# Shaping a minibinder for uracil phosphoribosyltransferase

The target is an alphaproteobacterial uracil phosphoribosyltransferase, an enzyme that recycles uracil into UMP. Its site combines a strand-rich surface, carrying aromatic and charged side chains, with neighboring helices and loops. Every structure and binding effect here comes from computation, not measurement.

Target sequence: MNVTVLDHPLINHYMTIIRNKNTSSSEFKSLAKRVSILMGFEVFKELTVNDHKIETPLENYDGIKINEPYPCLVSILRAGSIVVDGLSEVLPYCSTGYIGIFRDEKSLKPQTYFEKLPSNISKRKIFLCDPMLATGGSIIKSIQILNSYNCNDISIVSLLSSEIGIKNIVKKYPNYRIYTAQKDLNLNDKGFIVPGLGDAGDRLYDT

Starting binder, with 70 residues in three helices: QSLSERRALARRMAARLLRLSDESGGEDMAAIMDQFYEETRRMFPDPSELDRFWNRLMRAVAELNRRRRR

Structure prediction before any mutation:
């Protein structure tokens, strides 16, 4: 199964603080980044390596290095950048991409307002980052955009996911991996994850 | 403000947003988006008016990007 819920006691501790309505936006942002850093240890297990010979001050050593090209971390704006920032602390050589999605009130469909992707993105492993996997709509739209650039090696990284949103993505993209710090069962009638944490964008930016 | 004035404002803000994005090479996009959201929130304290203008701004950004790519 291509879905990983990290379920680590340290992550669960920080997620409890993140979920608390009384946690300030500055502490929320700091801890969301920290959870993303901790997730990097698991997320980057799918990277491949090659042999790499070095010399220590004492003798030769048969080491390893991560295969190039390094991954591209793609933020679903605005909130996805906190996950990218955390993962970039773990592997600082990743390239970064941005996709901005909004729901057009006239068509009621997701629309792209912004794409900034590196020119060689089709050659890279992609980690698509959004702290909230609610319905999966923004993530599915972002995957469609990435597929139009011939990017087909995609994993999703979220802090909190709904069971419903995970199922929607797995149904459409059964071969893509999903990493999430925690999972909740339900969405409310506004599409928010419940019990959830509220709106991640509002919590991050004090709006 | 009239609807015409709000459309003109959204187009000017969209152009400024894209200029800042181009100048930064995309690296500060979260901060740029937050700056514009805060500017919009100050102009439109009523949440429904804020949401309507934000949608108009995002549509203006999308339109300008399509024109630049042609």
């Amino acid at each position: 199964m291509n879905v990983t819920v990290l379920d680590h006691p340290l992550i669960n501790h920080y997620m409890t603080i993140i979920r608390n309505k009384n946690t300030s936006s500055s502490e929320f942002k700091s801890l969301a980044k920290r959870v993303s850093i901790l997730m990097g240890f698991e997320v980057f297990k799918e990277l491949t390596v090659n042999d790499h010979k070095i010399e220590t001050p004492l003798e030769n050593y048969d080491g390893i290095k991560i295969n190039e090209p390094y991954p591209c971390l793609v933020s679903i704006l605005r909130a996805g950048s906190i996950v990218v920032d955390g993962l970039s602390e773990v592997l600082p050589y990743c390239s970064t991409g941005y996709i901005g999605i909004f729901r057009d009130e006239k068509s009621l469909k997701p629309q792209t307002y912004f794409e900034k992707l590196p020119s060689n993105i089709s050659k890279r492993k992609i980690f698509l980052c959004d702290p909230m996997l609610a319905t999966g709509g923004s993530i599915i739209k972002s995957i469609q955009i990435l597929n139009s650039y011939n990017c087909n090696d995609i994993s999703i990284v979220s802090l909190l996911s709904s069971e419903i949103g995970i199922k929607n993505i797995v149904k459409k993209y059964p071969n893509y991996r999903i990493y999430t710090a925690q999972k909740d069962l339900n969405l409310n009638d506004k599409g928010f994850i419940v019990p959830g944490l509220g709106d991640a964008g509002d919590r991050l930016y004090d709006t | 403000q009239s609807l015409s004035e709000r459309r003109a404002l959204a187009r000017r803000m969209a152009a400024r947003l894209l200029r800042l994005s181009d100048e930064s090479g995309g690296e500060d996009m979260a901060a740029i988006m937050d700056q514009f959201y805060e500017e919009t929130r100050r102009m439109f304290p009523d949440p429904s008016e804020l949401d309507r203008f934000w949608n108009r701004l995002m549509r203006a950004v999308a339109e300008l990007n399509r024109r630049r790519r042609r």

Binder helix 2 lies against the target's L77, R78 and Y98, while helix 3 crosses its F102 and Y113. Each mutant is compared with the parent, the best design so far. Changes always refer to the binder.

## The start of helix 2

A30 only grazes the target's L77, R78, S81 and Y205. Is A30P better, worse or the same for binding?

Prediction: better. P30 settles against the target's S81 and Y98, although binder S21 loses touch with F114 and M29 with Y98. Proline is often tolerated in a helix's first turn, and its ring probably fills space that alanine leaves open. This mutant becomes the parent.

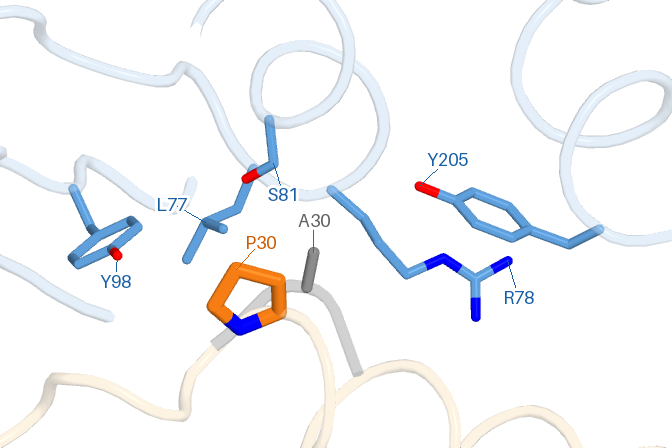
A30P near the target's L77, R78, S81 and Y98, with the old side chain gray, the new one orange and target residues blue. The close-ups each come from a single predicted structure, whose polar contacts are dashed; only those that persist from model to model count as bonds in the text.

## Polar contacts along helix 3

R59 rests against the target's F102 and forms a salt bridge with D104. Is R59I a stronger binder than the parent?

Prediction: no, weaker. Isoleucine keeps the F102 contact but cannot pair with D104, and binder N55 loses its hydrogen bond to the E105 backbone. Hydrophobic contact alone seems insufficient here.

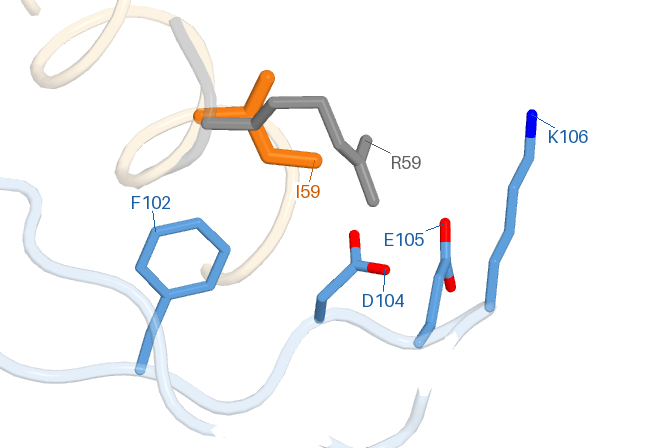
R59I beside the target's F102, D104, E105 and K106.

R69, near the binder's C terminus, brushes the target's E115. Does R69N leave binding intact?

Prediction: yes, essentially untouched. N69 makes no lasting contact, and there was apparently little to lose. The parent keeps R69.

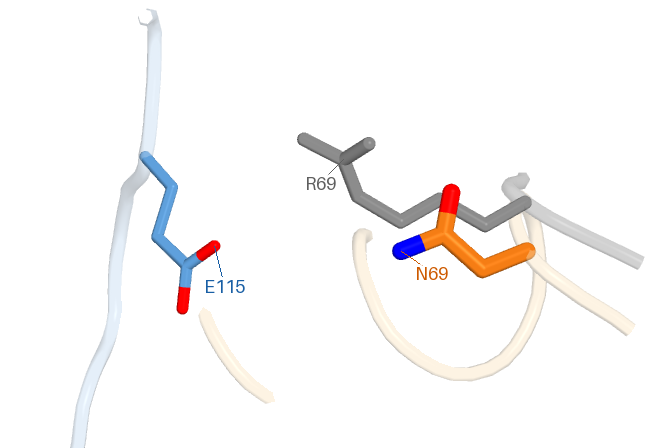
R69N near the target's E115.

N65 hydrogen-bonds to the backbone of the target's Y113. Would N65D raise or lower binding?

Prediction: lower it sharply. The mutant cannot be placed reliably on the target. Aspartate is nearly the same shape as asparagine but cannot donate a hydrogen bond, so it may leave a negative charge facing a backbone carbonyl.

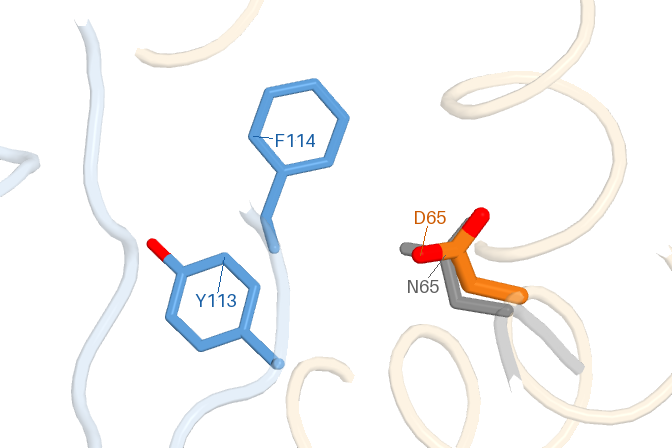
N65D beside the target's Y113 and F114.

## Helix 2 and its surroundings

E27 skims the target's Y98, M29 contacts L77 and F114, and P30 meets S81 and Y98. Are E27Y, M29R and P30D together better, worse or the same?

Prediction: far worse. No trustworthy binding arrangement emerges. Putting charges against a largely hydrophobic patch is a plausible cause, though no single change can be blamed.

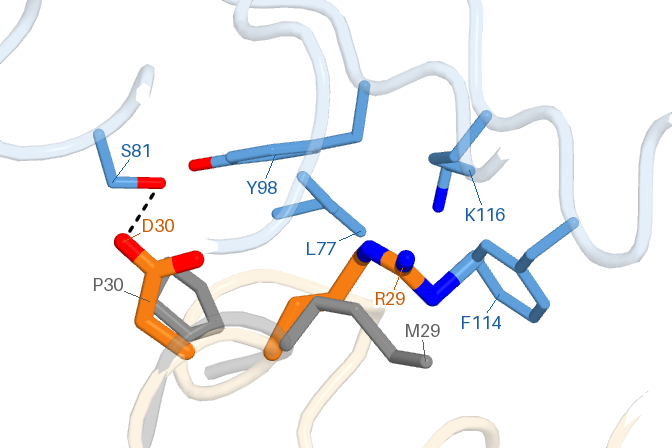
M29R and P30D among the target's L77, S81, Y98 and F114.

Loop residue G25 grazes the target's K116, Y37 leans on R78 and T207, and A62 in helix 3 touches Y113. Do G25S, Y37E and A62T make a stronger binder?

Prediction: no, weaker. S25 still only grazes K116, E37 forms a salt bridge with R78, and T62 hydrogen-bonds to the T112 backbone. Binder S21 and G26 gain contacts too. These additions may not repay the lost packing at T207 and Y113, or N55's lost bond to E105.

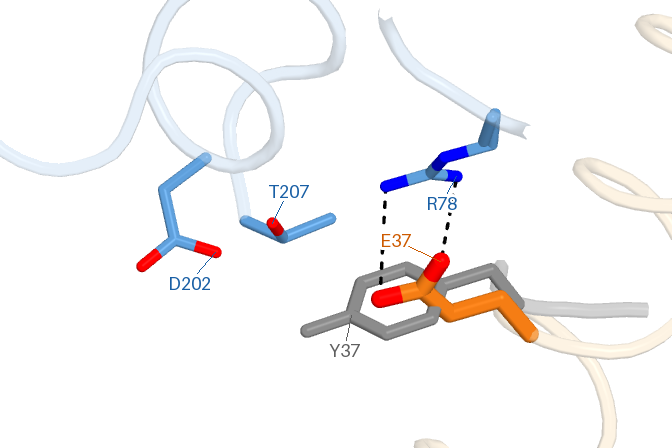
Y37E near the target's R78, D202 and T207.

## Around the target's F102 and its flanks

M58 sits against the target's F102 and Y113. Does M58L leave binding intact?

Prediction: yes, and it improves it. Leucine touches the same rings, while the backbone of binder G25 gains a hydrogen bond to K116. Being less flexible than methionine, leucine may cost less to hold in place. M58L carries forward.

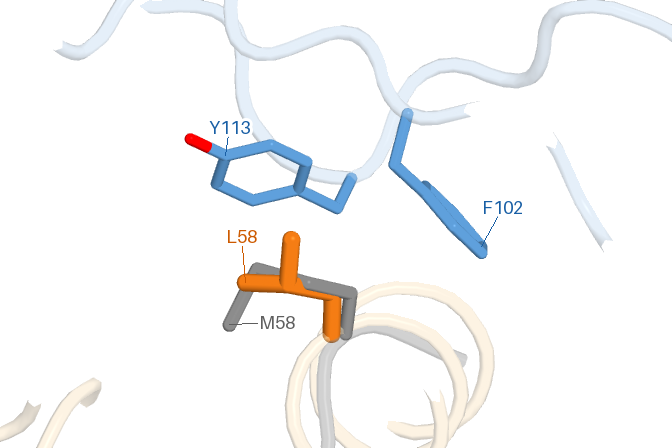
M58L against the target's F102 and Y113.

E27 lightly touches the target's Y98, and D51 in helix 3 has no regular partner. Would E27D with D51R raise or lower binding?

Prediction: raise it, most likely. D27 forms a salt bridge with the target's K116 and a hydrogen bond from its own backbone to Y98, while R51 pairs with E105. Binder R59 also draws against D104, and D34 leaves Y205. Matching charges at opposite edges probably helps, though the individual shares are unknown. Both changes join the parent.

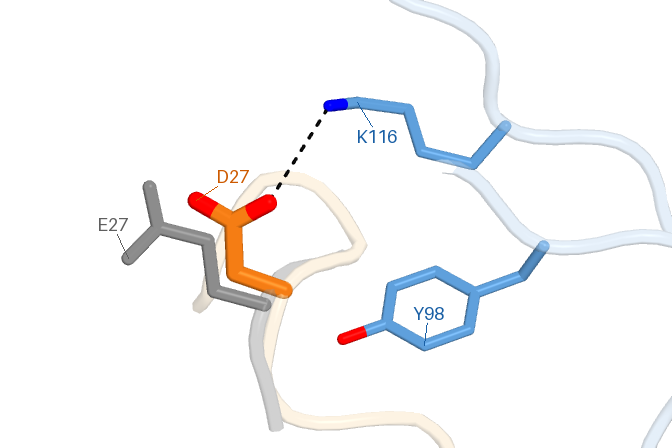
E27D beside the target's Y98 and K116.

N55 contacts the target's F102 and E105 and hydrogen-bonds to the backbone of R103 and E105. Is N55Q better, worse or the same?

Prediction: the same. Glutamine preserves these interactions and also reaches D104, while binder M33 picks up L77. Either amide seems to serve, and the parent stays as it is.

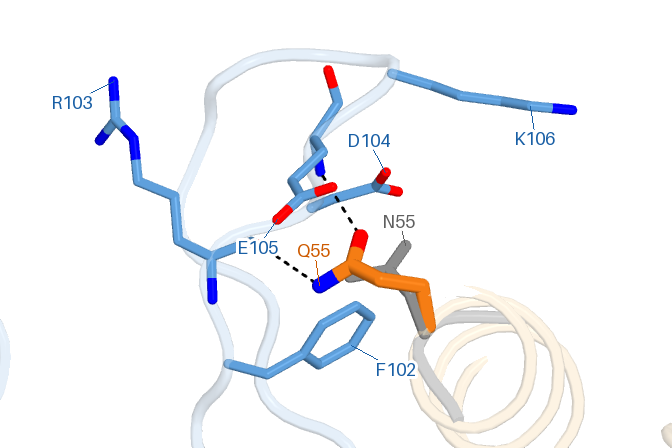
N55Q along the target's F102, R103, D104 and E105.

## Around the target's L77 and R78

M29 contacts the target's L77 and F114, and Y37 lies against R78 and hydrogen-bonds to D206. In this parent, R69 forms a salt bridge with E115. Do M29F, Y37S and R69E make a stronger binder?

Prediction: no, weaker. F29 adds Y113 to its contacts, but S37 offers only a hydrogen bond to R78, and E69 loses the pairing with E115. Binder R59 also eases away from D104. Losing the ring at 37 or reversing the charge at 69 could outweigh the extra packing.

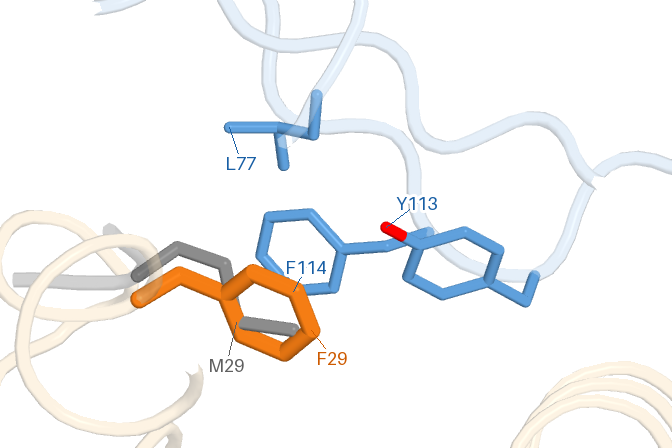
M29F among the target's L77, Y113 and F114.

M33 touches the target's R78 and Y113, Y37 meets R78 and D206, and N55 holds the backbone of R103 and E105. Do M33L, Y37F and N55Q leave binding intact?

Prediction: yes, and they improve it. L33 adds L77 to its contacts, as does binder P30. F37 gives up the D206 hydrogen bond but lies against R78 and T207. Q55 keeps the backbone bonds, while binder R59 sits less snugly on D104 and nears the like-charged K106. Since N55Q alone made little difference, tighter helix 2 packing is the likelier explanation. All three changes carry forward.

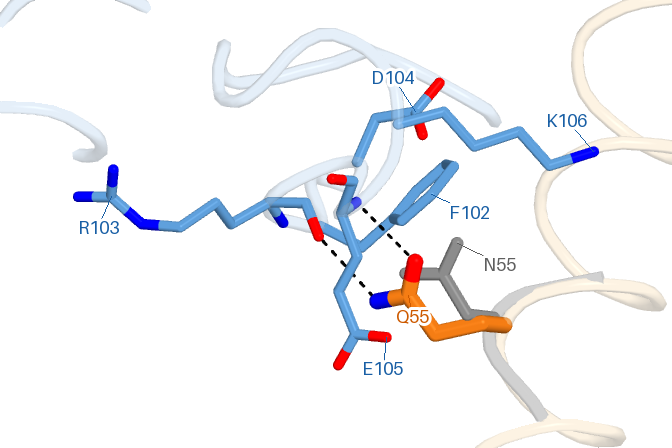
N55Q beside the target's F102, R103 and E105.

## The central packing surface

L58 contacts the target's F102 and Y113, and A62 sits against Y113. Would L58E with A62V raise or lower binding?

Prediction: lower it greatly. Both new side chains touch F102 and Y113, but the binder shifts. Its helix 1 gains contact with F114, while G25 and D27 lose their bonds to K116 and M29 leaves L77. A charge against aromatic rings, extra bulk at 62, or both may force the move.

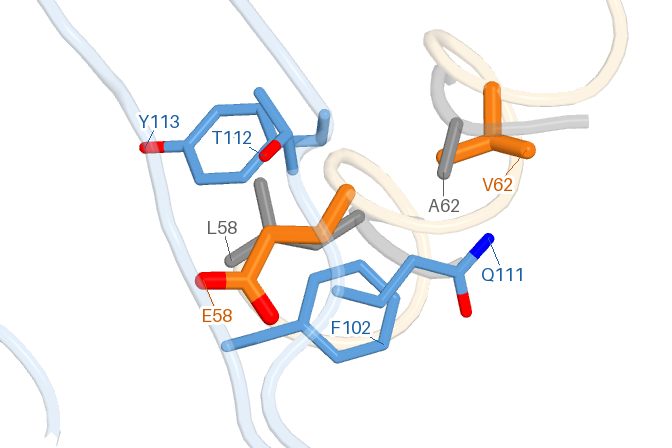
L58E and A62V near the target's F102, T112 and Y113.

W54 in helix 3 makes only glancing contact with the target's R78. Is W54F better, worse or the same?

Prediction: worse. F54 brushes R78 just as lightly, so the contacts do not explain the result. Tryptophan may help support the binder's own fold.

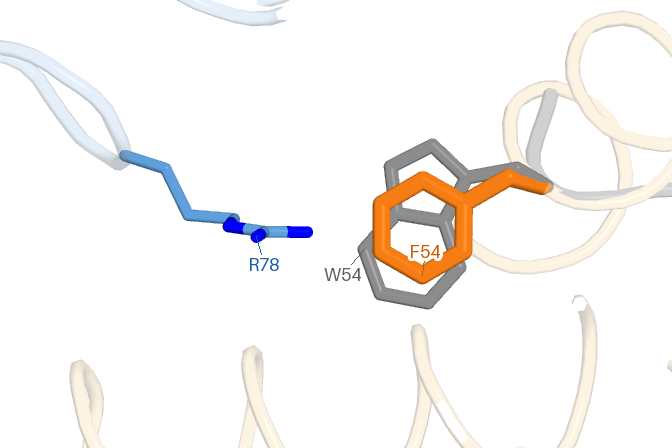
W54F near the target's R78.

P30 nestles against the target's L77, S81 and Y98, L58 against F102 and Y113, and V61 against Y113. Do P30F, L58I and V61F make a stronger binder?

Prediction: no, much weaker. F30 touches S81 and D85, losing L77 and Y98, while I58 and F61 keep their partners. Again the binder shifts, bringing helix 1 onto F114 and breaking the K116 bonds and M29's contact with L77. The larger rings may simply not fit, though isoleucine's different branching could also matter.

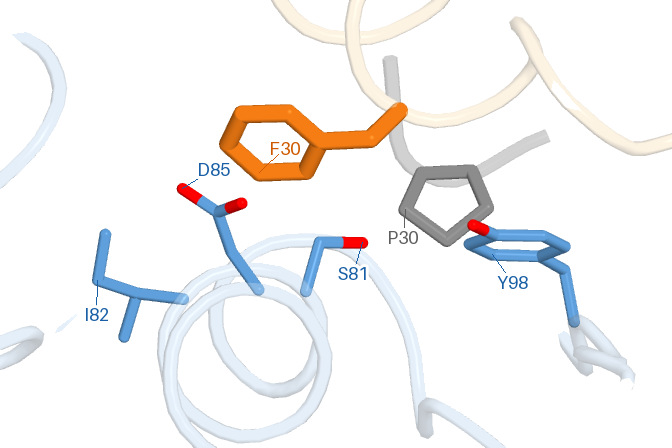
P30F near the target's S81, D85 and Y98, with the old binder laid onto the new pose.

## Helix 2 and the adjoining loop

M29 touches the target's L77 and F114, while L33 touches L77, R78 and Y113. Do M29L and L33M leave binding intact?

Prediction: no, they impair it. L29 adds Y98 and binder L18 reaches F114, but M33 and P30 both lose L77, and D27 loses its K116 salt bridge. The swap preserves composition, suggesting that where each shape sits matters.

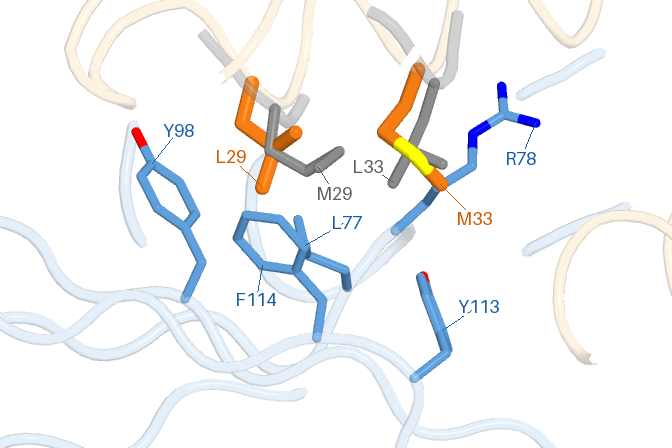
M29L and L33M among the target's L77, R78, Y98, Y113 and F114.

D28, near the start of helix 2, has no persistent contact with the target. Would D28G raise or lower binding?

Prediction: neither; binding is likely unchanged. G28 makes no steady contact either, consistent with a position outside the interface. The parent keeps D28.

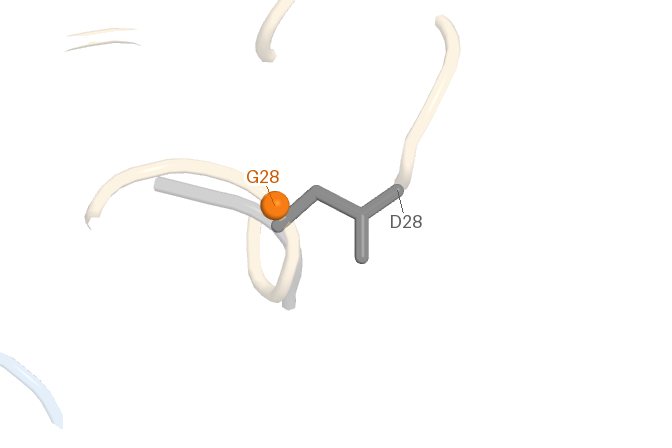
D28G, with no target residue close enough to draw.

## What this target wants

The best design carries E27D, A30P, M33L, Y37F, D51R, N55Q and M58L, and is predicted to bind far better than the starting one.

Final sequence: QSLSERRALARRMAARLLRLSDESGGDDMPAILDQFFEETRRMFPDPSELRRFWQRLLRAVAELNRRRRR

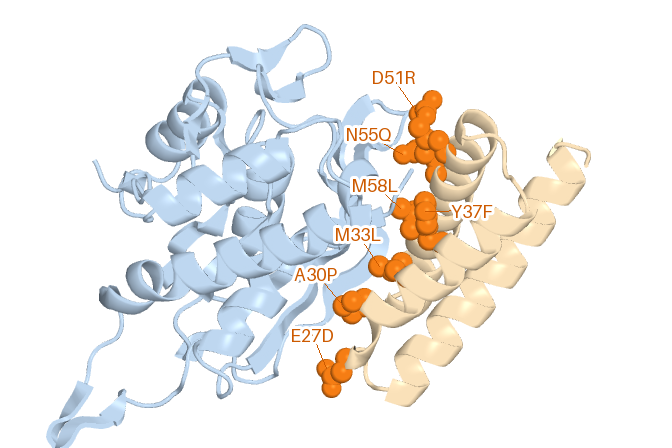
The final complex, with the target pale blue, the binder pale orange and changed side chains as orange spheres.

The predictions favor a closely fitted hydrophobic center. Binder M29, P30 and L33 gather around the target's L77, with F37 against R78. Binder L58 meets the target's F102 and Y113, with compact V61 and A62 alongside.

Around this center, they favor complementary charges: binder D27, D34, R51 and R59 pair with the target's K116, R78, E105 and D104, respectively. The target's backbone is best served by an amide at binder position 55, either asparagine or glutamine, and by asparagine at 65. Tryptophan is preferred at 54 despite its slight contact, while 28 appears tolerant.

The predictions argue against aspartate at 65 and against giving up the salt bridge at 59. They also disfavor combinations that put charges or bulkier side chains into the center, or replace the ring at 37 with a small or acidic residue. Added contacts are a poor guide when they come at the expense of the existing fit.